The target was CIC11C00000005368 from [Candida] intermedia, possibly just one domain of that protein.

Target sequence: MGSLVELMADLAPIVSNSTLDSALIDQLEADLGTLPSQYIDLLKSANGQDITFGNFIHFKGLQPSCWASNYYDAFDEFYGLLSLRHEIEVCKEDLGTQWIPIGGSTGGNHICLCVKGPMTGQLWFWDHEQTPDFDVHKVESGMYLAADTLLDFVQKLEVNAIENENVRGVLSCELDF

Starting minibinder sequence: SARRRRRRLTRRFGRLARRLLEYLRRIYRNYQDGNDYNYNYYYQAFKKTYQSAKRILRQLRNQ

Folding the sequences together gives this model.
Amino acid sequence: MGSLVELMADLAPIVSNSTLDSALIDQLEADLGTLPSQYIDLLKSANGQDITFGNFIHFKGLQPSCWASNYYDAFDEFYGLLSLRHEIEVCKEDLGTQWIPIGGSTGGNHICLCVKGPMTGQLWFWDHEQTPDFDVHKVESGMYLAADTLLDFVQKLEVNAIENENVRGVLSCELDF
Amino acid sequence: SARRRRRRLTRRFGRLARRLLEYLRRIYRNYQDGNDYNYNYYYQAFKKTYQSAKRILRQLRNQ
């Protein structure tokens, strides 16, 4: 089994030099409840700092969305502890307590981690223009399954996937200042 | 309620404004570095984010 940290290293992540006070992660779990261990490992690997990339990254989802009808969309970053706290507060009324926005996608969208209930550990793409509906009987929830686990999500990240993704489809949407 | 919806839309618009500034920084950095692939991808990311911001702003105006 490849470790999450090893897979991330292949993506040339950019992380600030810092020392993590482990109490900050303990406090995060005190506030949010026990978090999936893969996510805790990710946070520790970056000393609680934001993880960005030197290159443009795409993820491949398990469900299509209106942003990614061919299953591929951009992935900008994993939020570090300070950014995570900020995004949780900003998104609180939309995401409730079951989901936290752990990373960013283009267009203002988020990759969200399920932290409570039967879907715990799954990653879902949140179309920020829709209000999430957590009723499992509704298809138009604004939430689209991206990966079953954080490890699976990272395994499917691709650097500069232009040959695998028609970026030209976006270019037909002219800027209209 | 309408008040709650307006608050949500205002917060979403604020997030988009911050993302637009970040994409401009990434566009500029990659232009300086001569990285045409990343420049183009971040330019497309800016365009997508801008269109989303316009849609949110229209919803706020049309309350």

The structures and binding effects described here, however believable, were computed and not measured.

## Variant 1: R19K and Q51G

With R19K in the binder's first helix and Q51G in its second, computed binding went up. Lysine kept the salt bridges that arginine had made with target D76 and E77, so this acidic patch still had a positive partner. Q51 had rested against target C173, whereas glycine, having no side chain, made no lasting contact. These contacts did not explain the gain, and neither mutation could be credited alone. Both were carried forward.

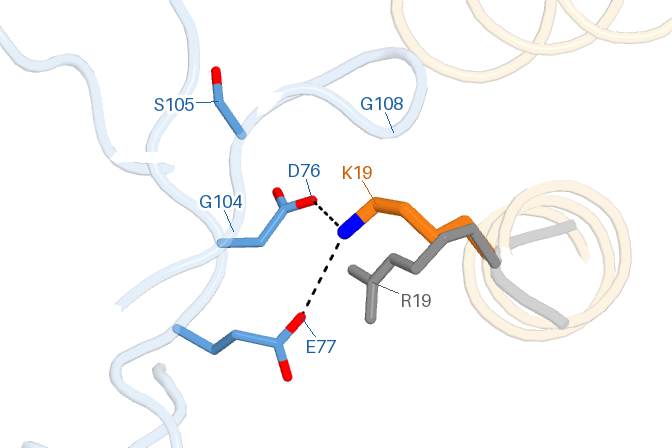
R19K near target D76 and E77, with the old side chain in gray, the new one in orange and target residues in blue. Only one of the repeated predictions is pictured each time, with dashes for its possible hydrogen bonds; a bond that most other predictions lack is treated as absent in the text.

## Variant 2: K48H

Computed binding went down sharply when K48H was made in the second helix of the best design so far. Lysine had lain against target W67. Histidine touched both W67 and C66, but the binder shifted, and its N38 lost hydrogen bonds to target G54 and N55. A long, flexible, positive side chain may have suited this spot better than a short, mostly neutral ring. K48 was retained.

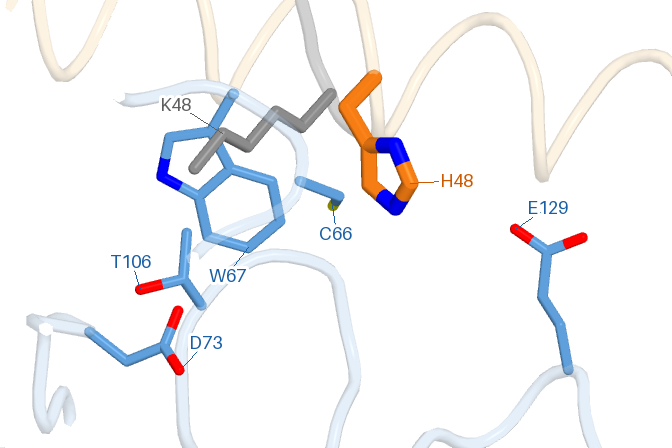
K48H beside target C66, W67 and D73.

## Variant 3: Y50F and S52T

The second-helix pair Y50F and S52T sent computed binding far down. Binder Y50 had leaned on target F177, and binder S52 had hydrogen-bonded to target H128 and E129. The variant could not be placed reliably on the target, so its new contacts were unknown. Threonine's extra methyl group may have crowded a tight polar site, or the tyrosine hydroxyl may have mattered. Neither mutation was kept.

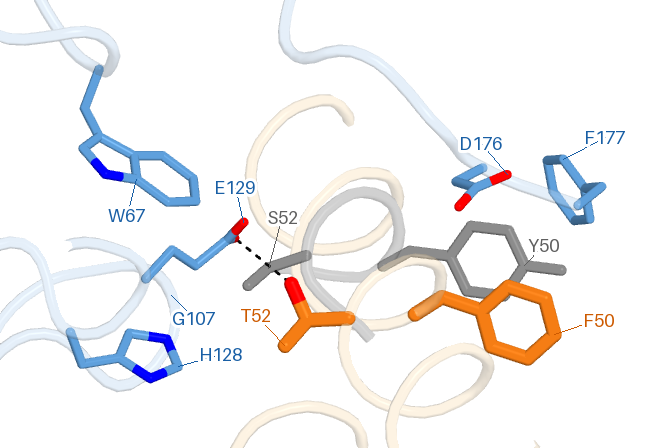
Y50F and S52T with target W67, H128, E129 and F177.

## Variant 4: K19N

K19N, in the first helix, made computed binding go down. Lysine's salt bridges to target D76 and E77 disappeared, and the shorter, neutral asparagine only grazed target G108. Since arginine and lysine had both reached the acidic pair, the position seemed to need length and positive charge. K19 stayed.

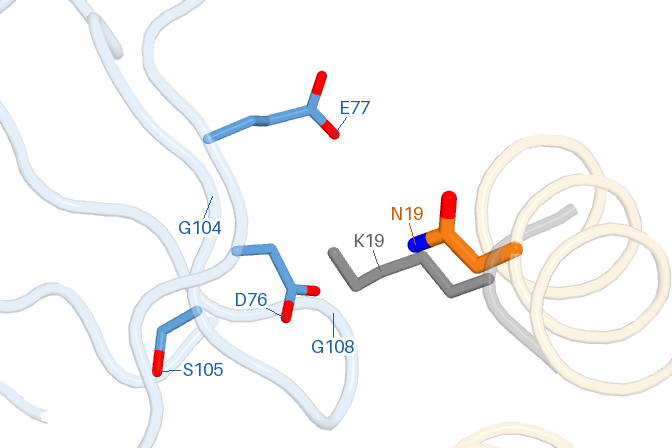
K19N near target D76, E77 and G108.

## Variant 5: R15E and Y42W

Computed binding went down steeply with R15E in the first helix and Y42W in the second. R15 had lain against target E87 and H110, hydrogen-bonding to H110 and the G108 backbone. Glutamate found a hydrogen bond to target H86 but brought its negative charge close to E87. At binder position 42, tryptophan touched target F56 just as tyrosine had. Charge repulsion was the likelier cause, although the larger ring could have contributed. Both mutations were dropped.

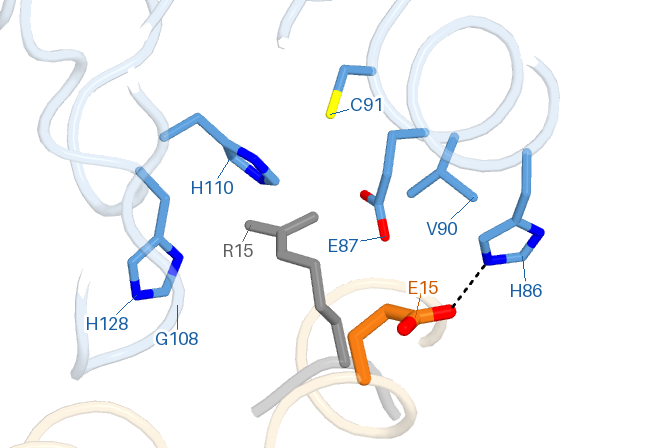
R15E among target H86, E87, G108 and H110.

## Variant 6: Y41F

After the single second-helix mutation Y41F, computed binding went up. Tyrosine had nestled against target F56 and H58, and phenylalanine kept those contacts while also touching N160 and I162. Removing the hydroxyl probably let the ring settle into this partly hydrophobic patch without burying a polar group. The gain came even though binder R15 lost hydrogen bonds and K19 lost its salt bridge to target E77. Y41F joined the best design so far.

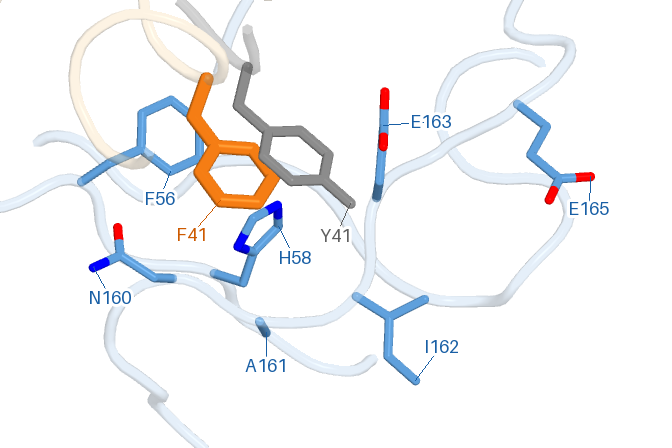
Y41F with target F56, H58, N160 and I162.

## Variant 7: L16Y and N38V

Combining L16Y in the first helix with N38V in the second drove computed binding a long way down. L16 had fitted against target G107 and H128. The larger tyrosine hydrogen-bonded to H128 but no longer touched G107. Binder N38 had hydrogen-bonded to target N55 and the F56 backbone, which valine's nonpolar side chain could not do, and it merely rested on F56. The binder also changed position. Either mutation could have been responsible, and both were discarded.

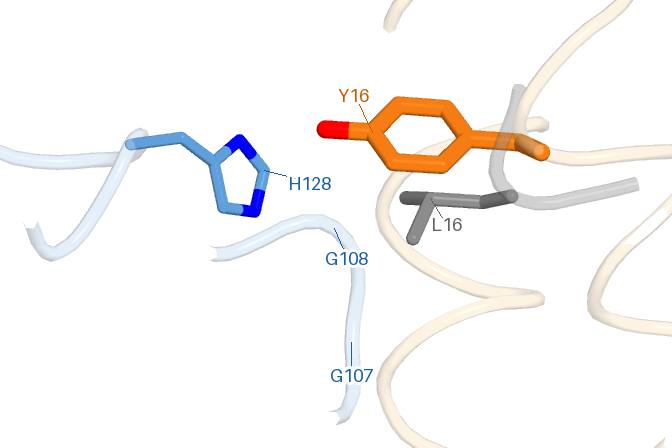
L16Y next to target G107, G108 and H128.

## Variant 8: N38Q

On its own, N38Q made computed binding go down markedly. Glutamine carries the same amide as asparagine, one carbon farther out. It still hydrogen-bonded to target N55, but exchanged the bond to the F56 backbone for one to the G54 backbone. Nearby, binder Y42 lost its hydrogen bond to the target N55 backbone. This suggested that the exact reach of the amide mattered along this target loop. N38 remained.

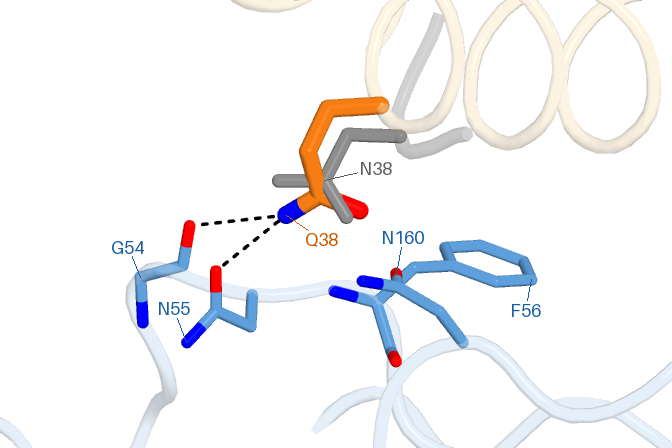
N38Q alongside target G54, N55 and F56.

## Variant 9: N38Y

Computed binding also went far down with N38Y. Tyrosine gave up asparagine's hydrogen bonds to target N55 and F56, instead touching and hydrogen-bonding to target N160. Binder Y42 again lost its bond to the N55 backbone. The ring was probably too long to engage the loop as asparagine did, and the mutation was set aside.

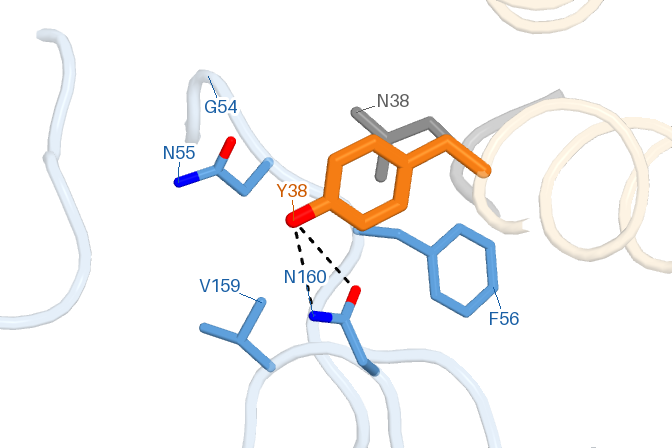
N38Y with target N55, F56 and N160.

## Variant 10: R12I and R15H

Two mutations in the first helix, R12I and R15H, made computed binding go up. R12 had formed a salt bridge with target D94 and hydrogen bonds to T131 and the H128 backbone. Isoleucine replaced these with nonpolar contact against H128 and E129. At binder position 15, histidine traded arginine's salt bridge with target E87 for hydrogen bonds to E87 and H128, and sat against H110 and H128.

The binder moved, and its R8 gained hydrogen bonds to the backbone of target E129 and Q130. The more compact side chains may have allowed a closer fit around H128, though their separate effects were unknown. Position 15 apparently did not require a full positive charge, since histidine can donate a hydrogen bond to E87 without one. Both mutations were carried forward.

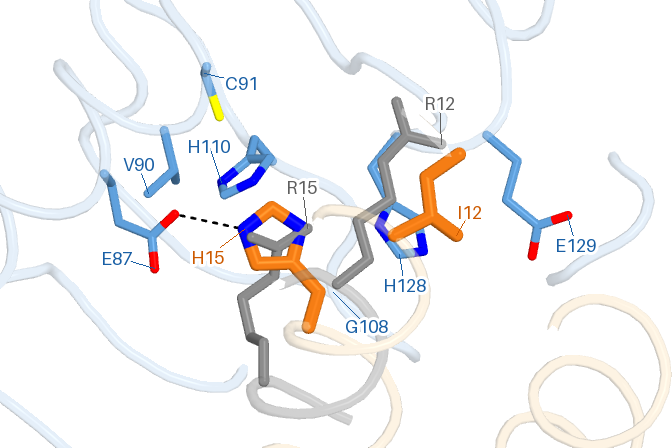
R12I and R15H around target E87, H110, H128 and E129.

## Variant 11: N38Q

When N38Q was introduced into this updated design, computed binding went down heavily. Asparagine had been hydrogen-bonding to target N55 and the backbone of G54 and F56. Glutamine held on to G54 alone, and the binder shifted, with its R4 and R8 losing bonds to the target backbone. Once again the longer amide appeared to be a poor match for the loop, and N38 was kept.

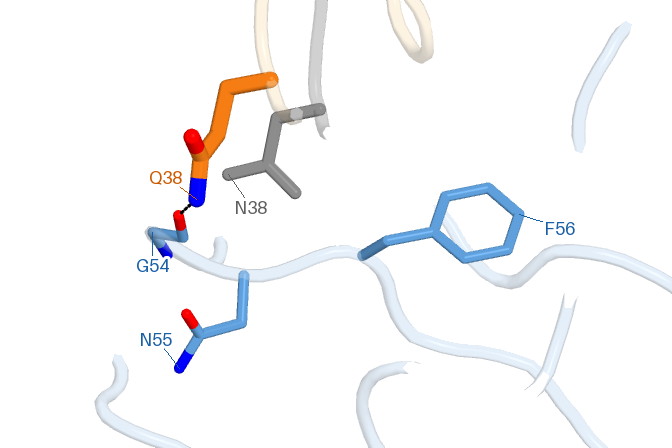
N38Q beside target G54, N55 and F56.

## Variant 12: N38L and K48V

The second-helix mutations N38L and K48V together took computed binding far down. Leucine is close to asparagine in size but has no amide, and it only touched target G54, leaving the loop hydrogen bonds unmade. Valine contacted target C66 and W67 but lost lysine's hydrogen bond to the W67 backbone. Binder H15 also lost its bonds to target E87 and H128. Earlier single mutations had shown both positions to be sensitive, so both may have contributed. Neither was adopted.

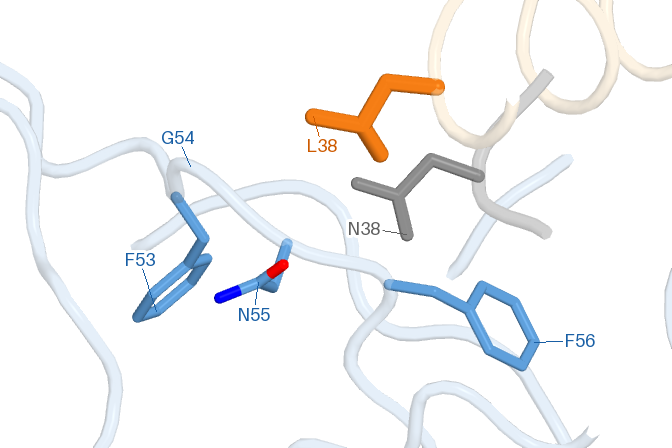
N38L near target G54, N55 and F56.

## Variant 13: N38Q and K47N

Computed binding went down substantially with N38Q and K47N, both in the second helix. Glutamine left the target loop from G54 to F56 and hydrogen-bonded to target N160 instead. K47 had rested along target L175, which the shorter asparagine hardly reached. The binder was displaced as well. N38Q was the likely cause, having produced a large drop by itself, and the pair was rejected.

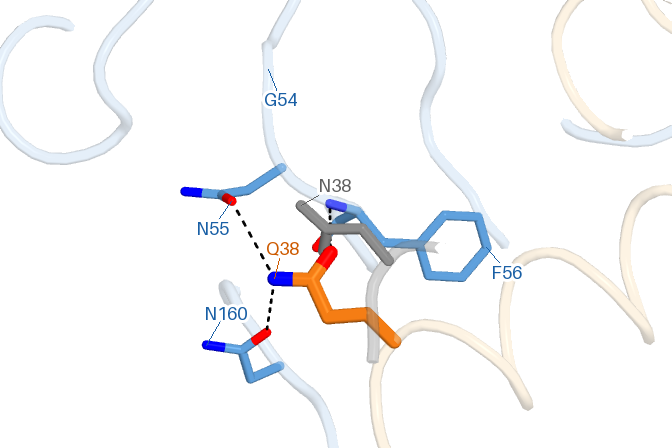
N38Q with target G54, N55, F56 and N160.

## Variant 14: K47N

With K47N alone, computed binding stayed about level. Lysine's contact with target L175 was lost and asparagine made no persistent replacement, so that contact seemed to contribute little. This supported N38Q as the source of the previous drop. The best design so far kept K47.

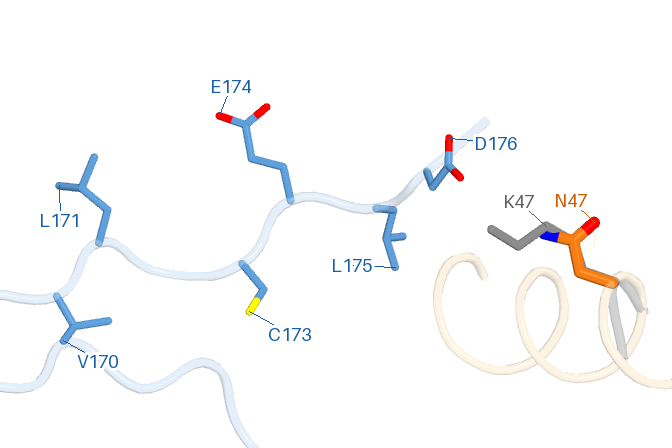
K47N near target L171, C173 and L175.

## Variant 15: Q59K

Q59K, near the end of the second helix, left computed binding essentially unchanged. Neither glutamine nor lysine had a stable contact with the target, so the added charge presumably had no partner to act on. The mutation was not carried forward.

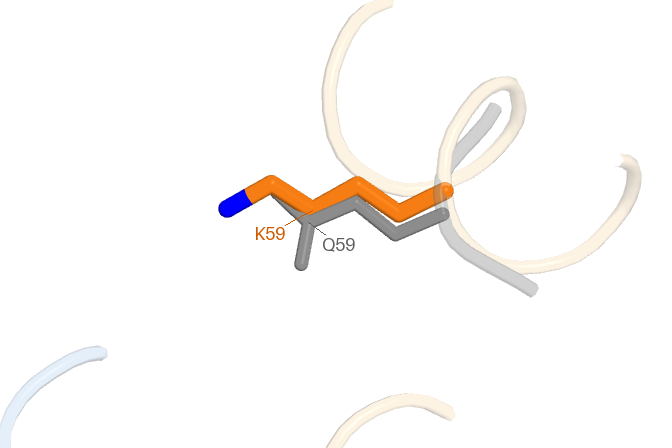
Q59K, with no target residue close enough to be drawn.

## Variant 16: R29K and I56L

For R29K in the first helix and I56L in the second, computed binding went down. Binder R29 had only brushed target F53, and binder I56 had only brushed target E129. Neither replacement stayed in touch with the target. Farther away, binder R7 lost its salt bridge to target E93, and R4 and R8 lost bonds to the target backbone. The contacts did not reveal why such peripheral mutations had this effect, and both were dropped.

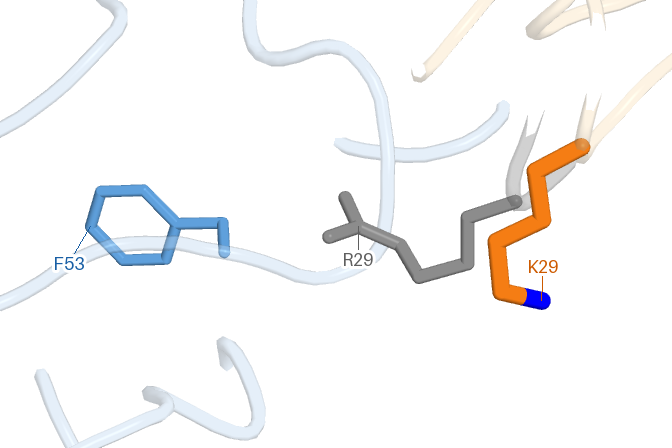
R29K near target F53.

## The final design and what the predictions favor

The best design overall was variant 10, carrying R12I, R15H, R19K, Y41F and Q51G. Its computed binding was far above that of the starting design, and its interface was predicted with confidence.

Final sequence: SARRRRRRLTRIFGHLARKLLEYLRRIYRNYQDGNDYNYNFYYQAFKKTYGSAKRILRQLRNQ

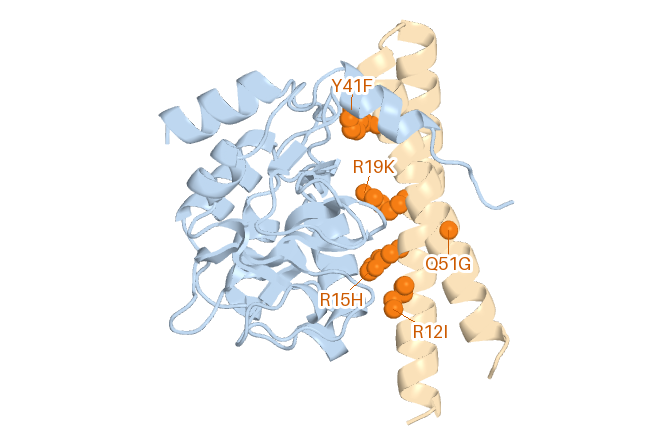
The whole final complex, with the target in pale blue, the binder in pale orange and side chains that differ from the start as orange spheres.

Along the binder's first helix, the predictions favored positive side chains facing the target's acidic residues: R7 at E93, R8 and R11 at D94, R18 at E87, and K19 and R26 at the D76 and E77 patch. Of these, only position 19 was varied, and it favored a long, positive side chain. Around target H128, the preferred arrangement was the nonpolar I12 and hydrogen-bonding H15, introduced together, alongside the original L16.

On the second helix, the predictions favored phenylalanine at 41 against target F56, H58 and I162, and lysine at 48 against target W67. Position 38 appeared to need asparagine's short amide to bond with the target loop from G54 to F56. Binder Y50 and S52, facing target F177 and E129 respectively, were best left as they were, though they were only changed as a pair. Positions 47 and 59 each tolerated the polar replacement tried.

The predictions argued against a short neutral residue at binder position 19, a shorter side chain at 48 and, less directly, a negative charge at 15 beside target E87. Most consistently, they argued against replacing binder N38 with anything longer, bulkier or nonpolar.